Side-chain requirements of a minibinder for a Gfo/Idh/MocA family oxidoreductase

The target is a Gfo/Idh/MocA family oxidoreductase from Bacillota, or possibly one domain of it, with the sequence: MKKLSFVVVGSGFRAMFYGRIARTYPELFEMKYMLCRSQEKADRIRTQTGFSVTTSKEACEACRPDFVVVAVNKANIADVAEEWALRGHAVLTETPAGASLEQLERIWELRERCGCRIQVAEQYFHYPSLSVGMKYIERGDIGEPFSLYISAAHDYHGASIMRKYLSVGQEAFAVAAKRFRFPLTETDSREGAVTDGRTTLRERDIALFEFVSGKIGLYDFSGEQYHSFIRSRHIIVRGRDGELSDQVLYRLDDRHYPRTKILLPELEPRYRVLETKRIRDYVRMWKPELSLDEIEDEYAIACMLYDMGDYIASGKEIYPLRDALQDAYMWLVLQEAVQKPGKQMYARKMPWNAG

The starting design is a minibinder of 80 residues: FLDMAGLEVLVDFGNRHDVRDEVIAGFLQILDVEIADIAENDFDTDDPADRAEIVRRLQSALDEHLEDFPGVTVTVRWTN

Predicted structure:
Amino acid sequence: MKKLSFVVVGSGFRAMFYGRIARTYPELFEMKYMLCRSQEKADRIRTQTGFSVTTSKEACEACRPDFVVVAVNKANIADVAEEWALRGHAVLTETPAGASLEQLERIWELRERCGCRIQVAEQYFHYPSLSVGMKYIERGDIGEPFSLYISAAHDYHGASIMRKYLSVGQEAFAVAAKRFRFPLTETDSREGAVTDGRTTLRERDIALFEFVSGKIGLYDFSGEQYHSFIRSRHIIVRGRDGELSDQVLYRLDDRHYPRTKILLPELEPRYRVLETKRIRDYVRMWKPELSLDEIEDEYAIACMLYDMGDYIASGKEIYPLRDALQDAYMWLVLQEAVQKPGKQMYARKMPWNAG
Amino acid sequence: FLDMAGLEVLVDFGNRHDVRDEVIAGFLQILDVEIADIAENDFDTDDPADRAEIVRRLQSALDEHLEDFPGVTVTVRWTN
């Protein structure tokens, strides 16, 4: 496979992942530029990281990258992706695919009517700790899955995981939801552990998704779960012939005797070239006390960069645009349901549902 | 983390389903600790000697936990 070149539009937290990955695998990737709005910020990032940083869109286009990564804030991401796509670039844009129904429909129209090349950087299905479970369930190890409980990821990421585990594809759905507010004693912060007993009021969304097939998804999430030592994160999938409870697979053998397997993370053979020891060693230079989740996130983003090679060469979509649009749409309907507790919100048929 | 493709941890409870939750809870804790240690020692999951040592370490630690649970067995092995 030829070496892939890209520019990154954006200079925030998520943008830094792409620069680090290009440095980790210089034989596979080249980040030609990171595009900042401010010369002052560009100079800081260059000094701190050694990345090639510019404020010039013209410089980004003149270097003729194979694709453009869009990593800006949620409100602008769809508009920026549209801008670069209409100028003829292949685009890998961060989640969500859009923040309004109008933006989602426009992204689909760019693909269908204008022939624009757009992919969305959804990472969770690439996490080895999650994809191993998805593989066993797709093989039929629990029979047909019919329910999922998830308290592990927010918003459109929760939708992505739900859709993958339940195999609901583009199915119509309905959502009922309610937002609760509860006190939490803080245990962690960006500045380290918190032990002074201070409390904050945190929002928790509970939602029931019902798909037309009769499958269900129970969504249970609060942002506190990313930064709390007194919260845990769970995914439980039930099917006719078994259950996956986090990493524990309960199933039946061919003679219907119960069998239990503890799943361990697995790397897909396709991504063998992405040696995970290299990611671990490089990221530890920046933050020596990395958690498993942080390493998986870096790995998953490297997989998405690698997948752009196939997309550019042949149009093969490892995570199809329609799936990212549906993830974002499920998130939008969830938000509507949260604003109208006691009512069930029904999905409308969307142009990307056909297929 | 290590590429665990093909590494199987299979638990057979026999007729001891009464201890399932306690056995699994202990196994998850042991695996978390042992896999973290293996990752720190730069094992190569393509090297036959390292593959054998990974199995030996995991099997031994899990078997030790099972000393209190007669009738339950665990198998750790590479299937590829």

The site centres on a target strand containing Thr260, Lys261 and Ile262, and the loop that follows it, from Leu264 to Leu267. In the starting design, the binder's first strand pairs with this strand through backbone hydrogen bonds from Val9 and Val11, while its N-terminal loop follows the target loop. The binder's first helix runs from target Tyr250 and Val248 to a helical region bearing Thr276, Arg280 and Arg284.

All structures and binding effects described here are predicted by computation, and none has been measured in a laboratory. Each trial mutates the baseline, the best design up to that point, and is compared with it.

The first trial combines Phe1Met, His17Tyr and Ala39Asp, and is predicted to strengthen binding. At the binder's N-terminus, Met1 keeps the backbone hydrogen bond to target Thr276 and the contacts with Pro128, Leu267 and Glu296, but gives up packing against Thr276, Leu292, Ile295 and Tyr299. Tyr17, in a binder loop, rests on target Pro258 as the histidine does. Asp39, in the first helix, adds a salt bridge to an existing backbone hydrogen bond with target Arg280. This charge pair may help, although no single mutation can be credited. All three enter the baseline.

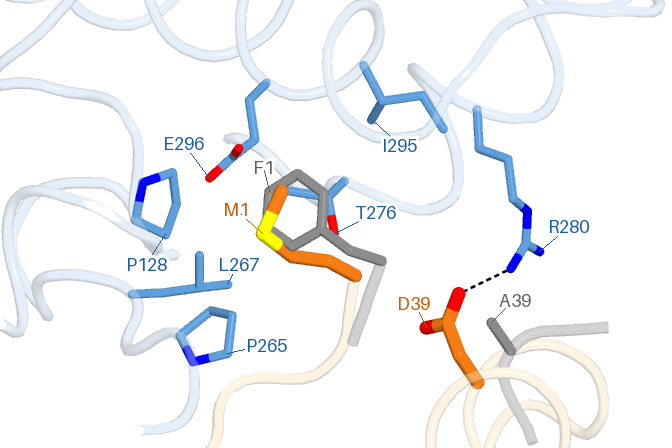
Phe1Met and Ala39Asp near target Pro128, Thr276 and Arg280, with old side chains in gray, new ones in orange and target residues in blue. Only one of the repeated predictions is pictured each time, with dashes for its possible hydrogen bonds; the description keeps to bonds found in a majority of the models.

Leu28Glu, in the binder's first helix, ranks far worse. The leucine lies against target Gln247, Val248 and Ile262, whereas the glutamate reaches only Val248. Besides losing packing, the mutation probably incurs the cost of stripping water from a carboxylate beside a largely nonpolar patch.

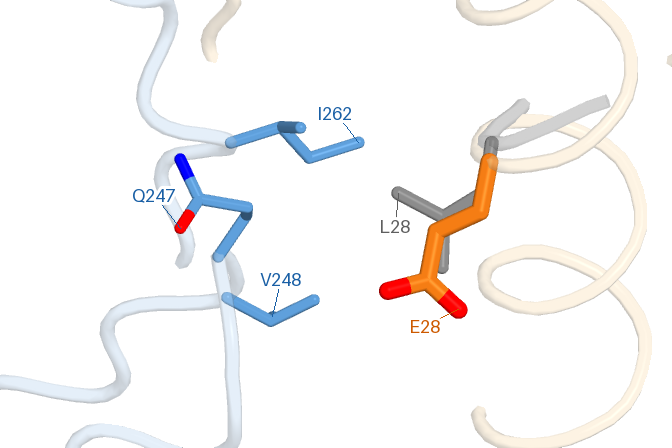
Leu28Glu beside target Gln247, Val248 and Ile262.

With Leu2Tyr, in the N-terminal loop, predicted binding is greatly reduced. Neither residue engages the target much: leucine grazes Pro265, and tyrosine Leu267. The neighbouring binder Met1, however, loses its hydrogen bond to target Thr276 and its contacts with Pro128 and Glu296, which suggests that the larger ring displaces the end of the chain.

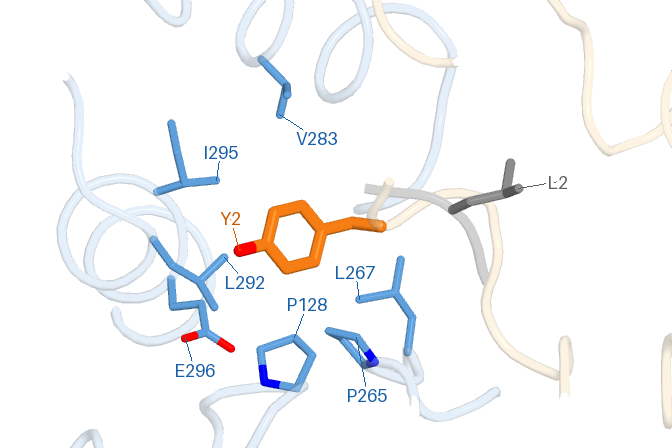
Leu2Tyr with target Pro128, Pro265, Leu267 and Glu296.

Val9Leu, in the binder's first strand, is predicted to weaken binding. The leucine preserves both the backbone pairing and the packing with target Ile262, and also reaches Leu264. Elsewhere, binder Met1 parts from target Leu267, and binder Asp39 loses its salt bridge. The longer side chain may shift how the binder sits, and it lacks the β-branching that suits valine to a strand.

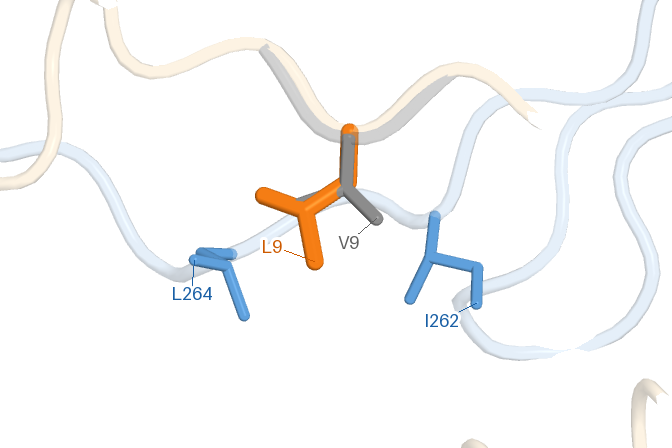
Val9Leu next to target Ile262 and Leu264.

The next trial, Gly6Ser, is predicted to diminish binding sharply. The glycine, in the loop leading into the first strand, only brushes target Glu266, and the serine has no stable contact. Binder Met1 meanwhile comes away from target Pro128, Leu267 and Glu296. Glycine permits backbone angles that other residues disfavour, and the loop may need these to position the N-terminus.

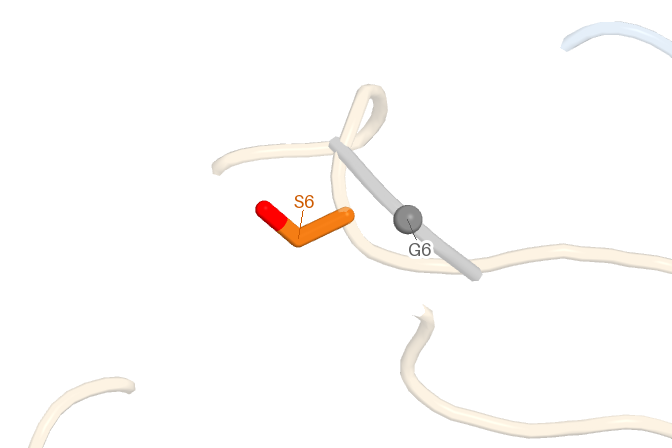
Gly6Ser, with no target residue near enough to be drawn.

Glu40Val, in the first helix, ranks far below the baseline. The glutamate forms a salt bridge with target Arg284, which a short, uncharged valine cannot supply. That loss is a plausible cause, but the variant cannot be placed reliably on the target, so its contacts are unknown.

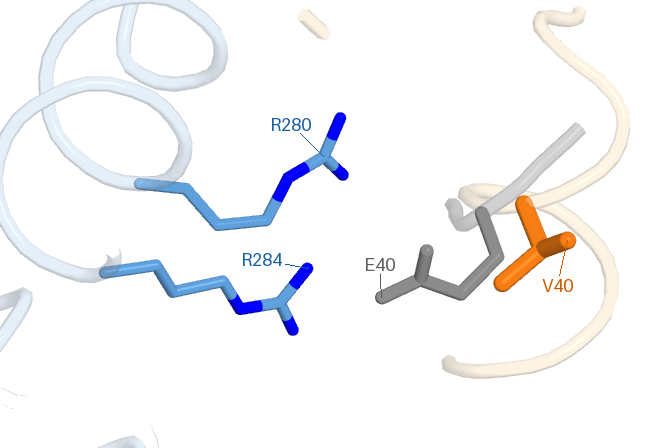
Glu40Val laid onto the baseline pose, near target Arg280 and Arg284.

Predicted binding is also much reduced by Asp3Glu. In the N-terminal loop, the aspartate lies against target Leu267 and hydrogen bonds to its backbone. The variant has no dependable bound model. Since the charge is conserved, the likely inference is that this interaction needs the shorter reach of aspartate.

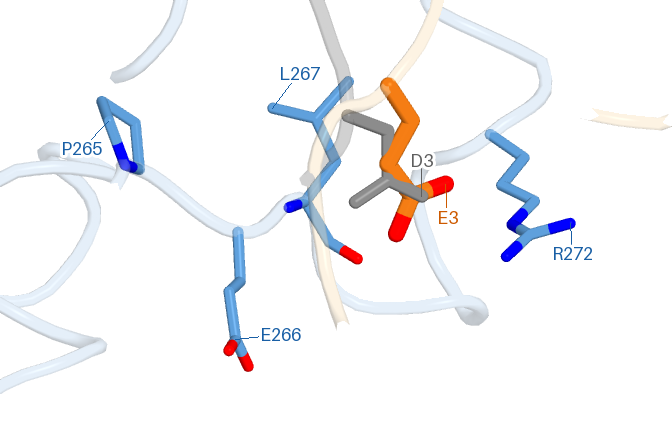
Asp3Glu superimposed on the baseline pose, with target Pro265, Glu266, Leu267 and Arg272.

Glu8Phe, in the first strand, is predicted to weaken binding greatly. The glutamate runs alongside target Lys261 and forms a salt bridge with it. Phenylalanine cannot pair with that charge, which may account for the result, although the variant's position on the target is too uncertain to show its contacts.

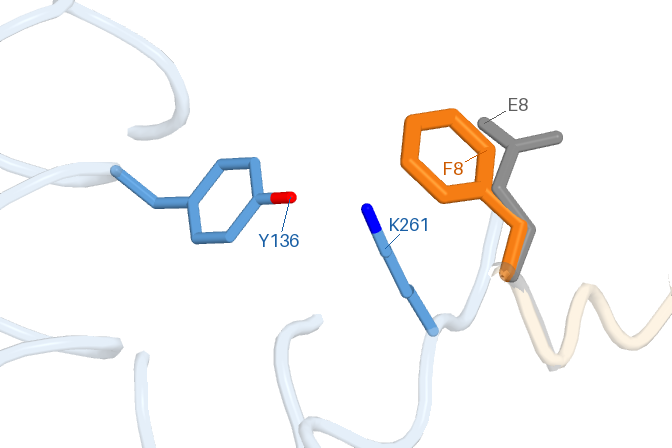
Glu8Phe with target Tyr136 and Lys261.

Met4Phe is predicted to boost binding. In the baseline, this loop methionine contacts target Leu264 and shares a backbone hydrogen bond with Pro265. Phenylalanine keeps both interactions and also packs against Pro265, restoring a contact lost in the first trial. Aromatic rings often sit well on proline, and this fit appears to outweigh the accompanying loss of the salt bridge between binder Asp39 and target Arg280. Phe4 is carried forward.

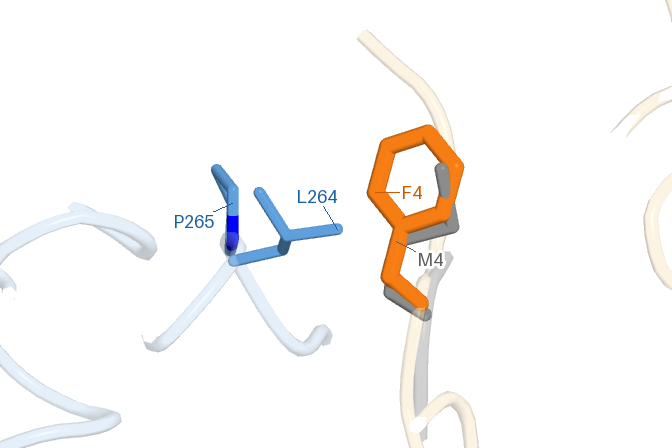
Met4Phe beside target Leu264 and Pro265.

Leu62Phe, in the binder's second helix, ranks worse. Neither side chain has a lasting contact with the target. Elsewhere, binder Leu31 gains a contact with target Leu264 and binder Asp39 regains its salt bridge, so the contacts do not explain the outcome. The ring may fit less well within the binder's own fold.

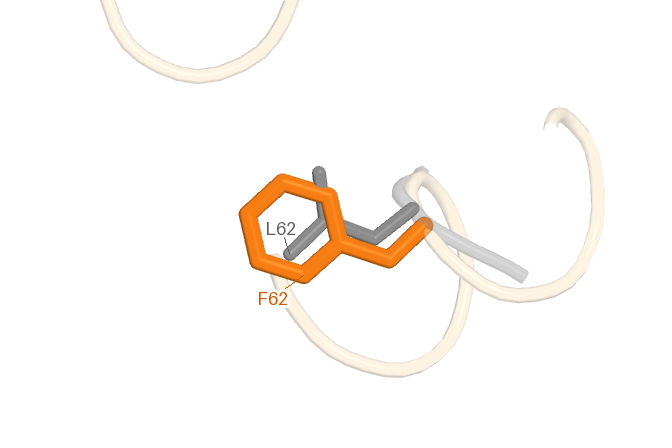
Leu62Phe, with no target residue within drawing distance.

With Asp39Tyr, predicted binding is improved. In the current baseline, the aspartate offers only a backbone hydrogen bond to target Arg280. Tyrosine retains this, packs against target Thr276, Arg280, Leu292 and Ile295, and hydrogen bonds to Thr276, including its backbone. A ring tipped with a hydroxyl seems well matched to this mixed nonpolar and polar surface, part of which binder Phe1 covers in the starting design. Binder Asp42 loses its salt bridge with target Lys277. Tyr39 joins the baseline.

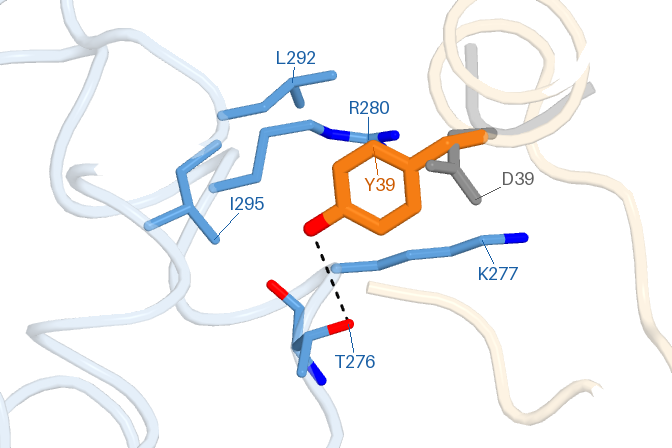
Asp39Tyr among target Thr276, Lys277, Arg280, Leu292 and Ile295.

Together, Leu2Asn, Leu10Phe and Tyr39Ser rank far worse. Binder position 2 stays at the margin of the interface. In the first strand, Leu10 lies against target Lys261, whereas Phe10 only skims Thr260. Ser39 keeps the backbone hydrogen bond to target Arg280 but none of the tyrosine's other interactions. Removal of that ring is a likely contributor, though the trial does not isolate it, and a new salt bridge from binder Asp46 to target Arg272 is not enough to compensate.

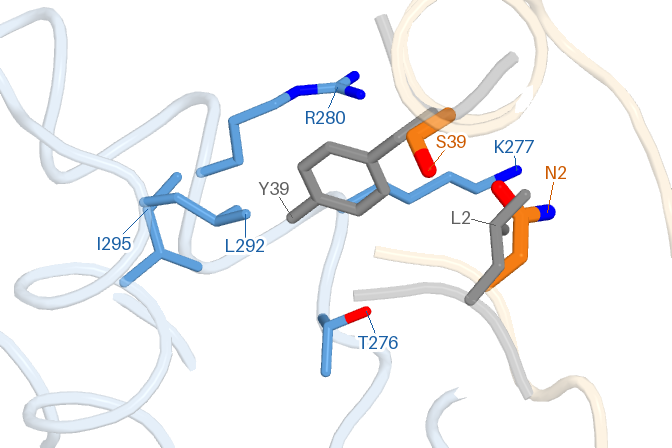
Tyr39Ser and Leu2Asn with target Thr276, Arg280, Leu292 and Ile295.

Glu40Arg is predicted to diminish binding. The salt bridge to target Arg284 gives way to a backbone hydrogen bond, and two positive side chains become neighbours. The binder's N-terminus also rearranges, with Met1 leaving target Pro128 for Arg272 and Glu275, while binder Tyr39 loses its hydrogen bond to the backbone of target Thr276. Taken with Glu40Val, this suggests that position 40 benefits from a negative charge.

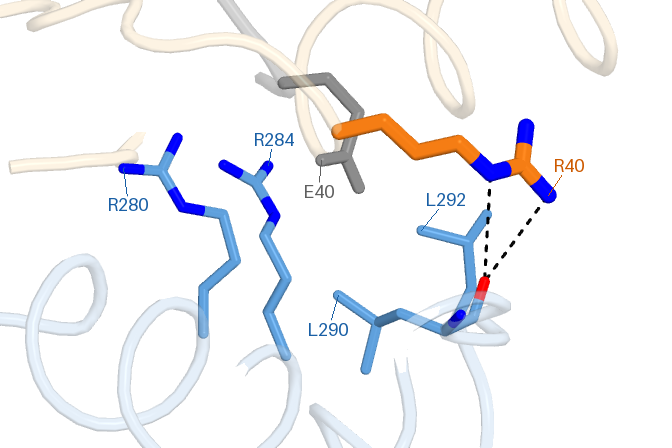
Glu40Arg near target Arg280, Arg284, Leu290 and Leu292.

Asp3Trp greatly reduces predicted binding. A bulky indole replaces the small carboxylate that hydrogen bonds to the backbone of target Leu267, and no trustworthy bound arrangement emerges. As with glutamate at this position, the result is consistent with a need for a short hydrogen bond acceptor.

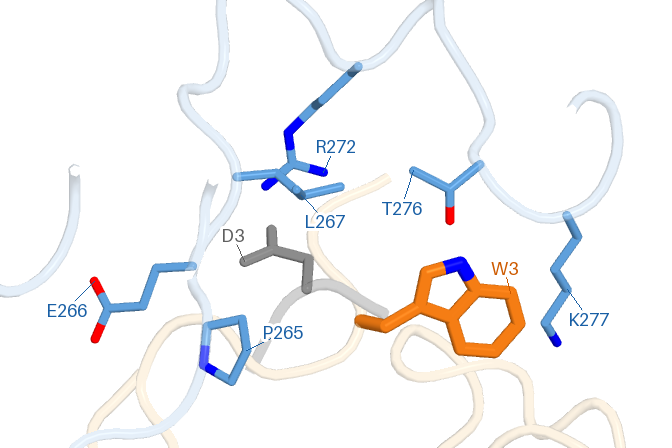
Asp3Trp laid onto the baseline pose, near target Pro265, Leu267, Arg272 and Thr276.

The combination of Phe4Leu, Leu10Glu and Tyr39Asp is predicted to weaken binding severely. Leu4 still touches target Leu264 but loses both the packing and the backbone hydrogen bond with Pro265. Glu10 lies against target Lys261 as the leucine does, and Asp39 has no persistent target contact. Binder Glu8 regains a salt bridge with target Lys261, while binder Glu40 loses its own with target Arg284. Removing both aromatic side chains probably matters, but the three effects cannot be separated.

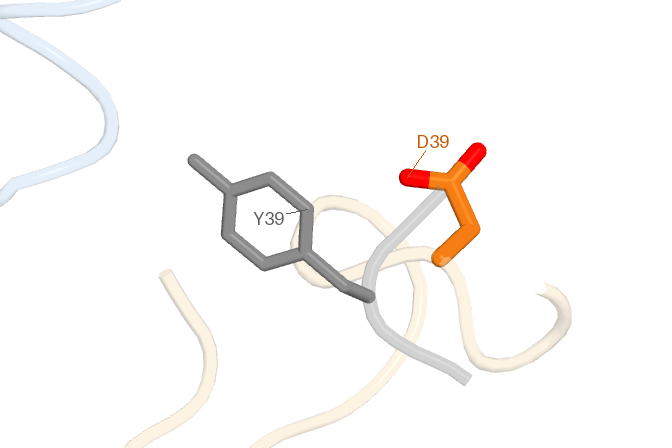
Tyr39Asp, with the baseline binder laid onto the new pose and no target residue close enough to be drawn.

The best design carries Phe1Met, Met4Phe, His17Tyr and Ala39Tyr, the last reached by way of aspartate. It ranks far better than the starting design, and its interface is predicted with confidence. Its sequence is: MLDFAGLEVLVDFGNRYDVRDEVIAGFLQILDVEIADIYENDFDTDDPADRAEIVRRLQSALDEHLEDFPGVTVTVRWTN

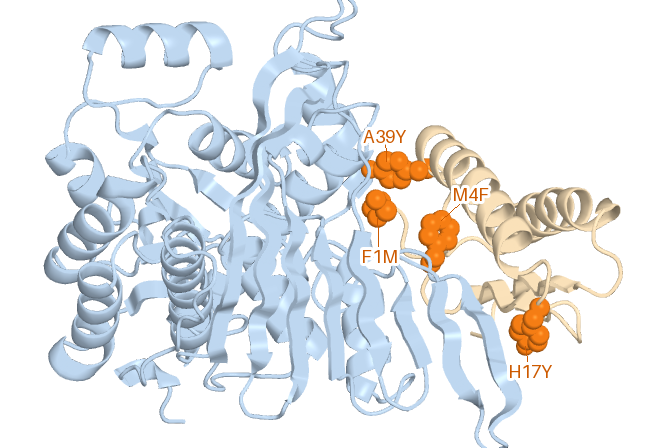
The final complex, with the target in pale blue, the binder in pale orange and side chains that differ from the start as orange spheres.

The predictions favour a binder that pairs a strand with target Thr260 and Ile262, through Val11 and Val9, and covers target Val248, Ile262 and Leu264 with the nonpolar helix face of Ile24, Phe27, Leu28, Leu31 and Ile35. Around this core, two aromatic side chains each improve predicted binding as single mutations: phenylalanine at position 4, over target Leu264 and Pro265, and tyrosine at position 39, against target Thr276, Arg280, Leu292 and Ile295. Acidic residues are preferred at position 3, where aspartate meets the backbone of target Leu267, and at position 40, opposite target Arg284. Glutamate is also favoured over phenylalanine at position 8, although its salt bridge is absent from the final model.

The predictions argue against replacing these acidic residues, even with glutamate at position 3, and against placing a carboxylate at position 28. They also favour keeping binder Leu2, Gly6, Val9 and Leu62 over the larger residues tried. Added bulk appears most useful where it reaches more target surface while leaving the N-terminal loop and the paired strand in place.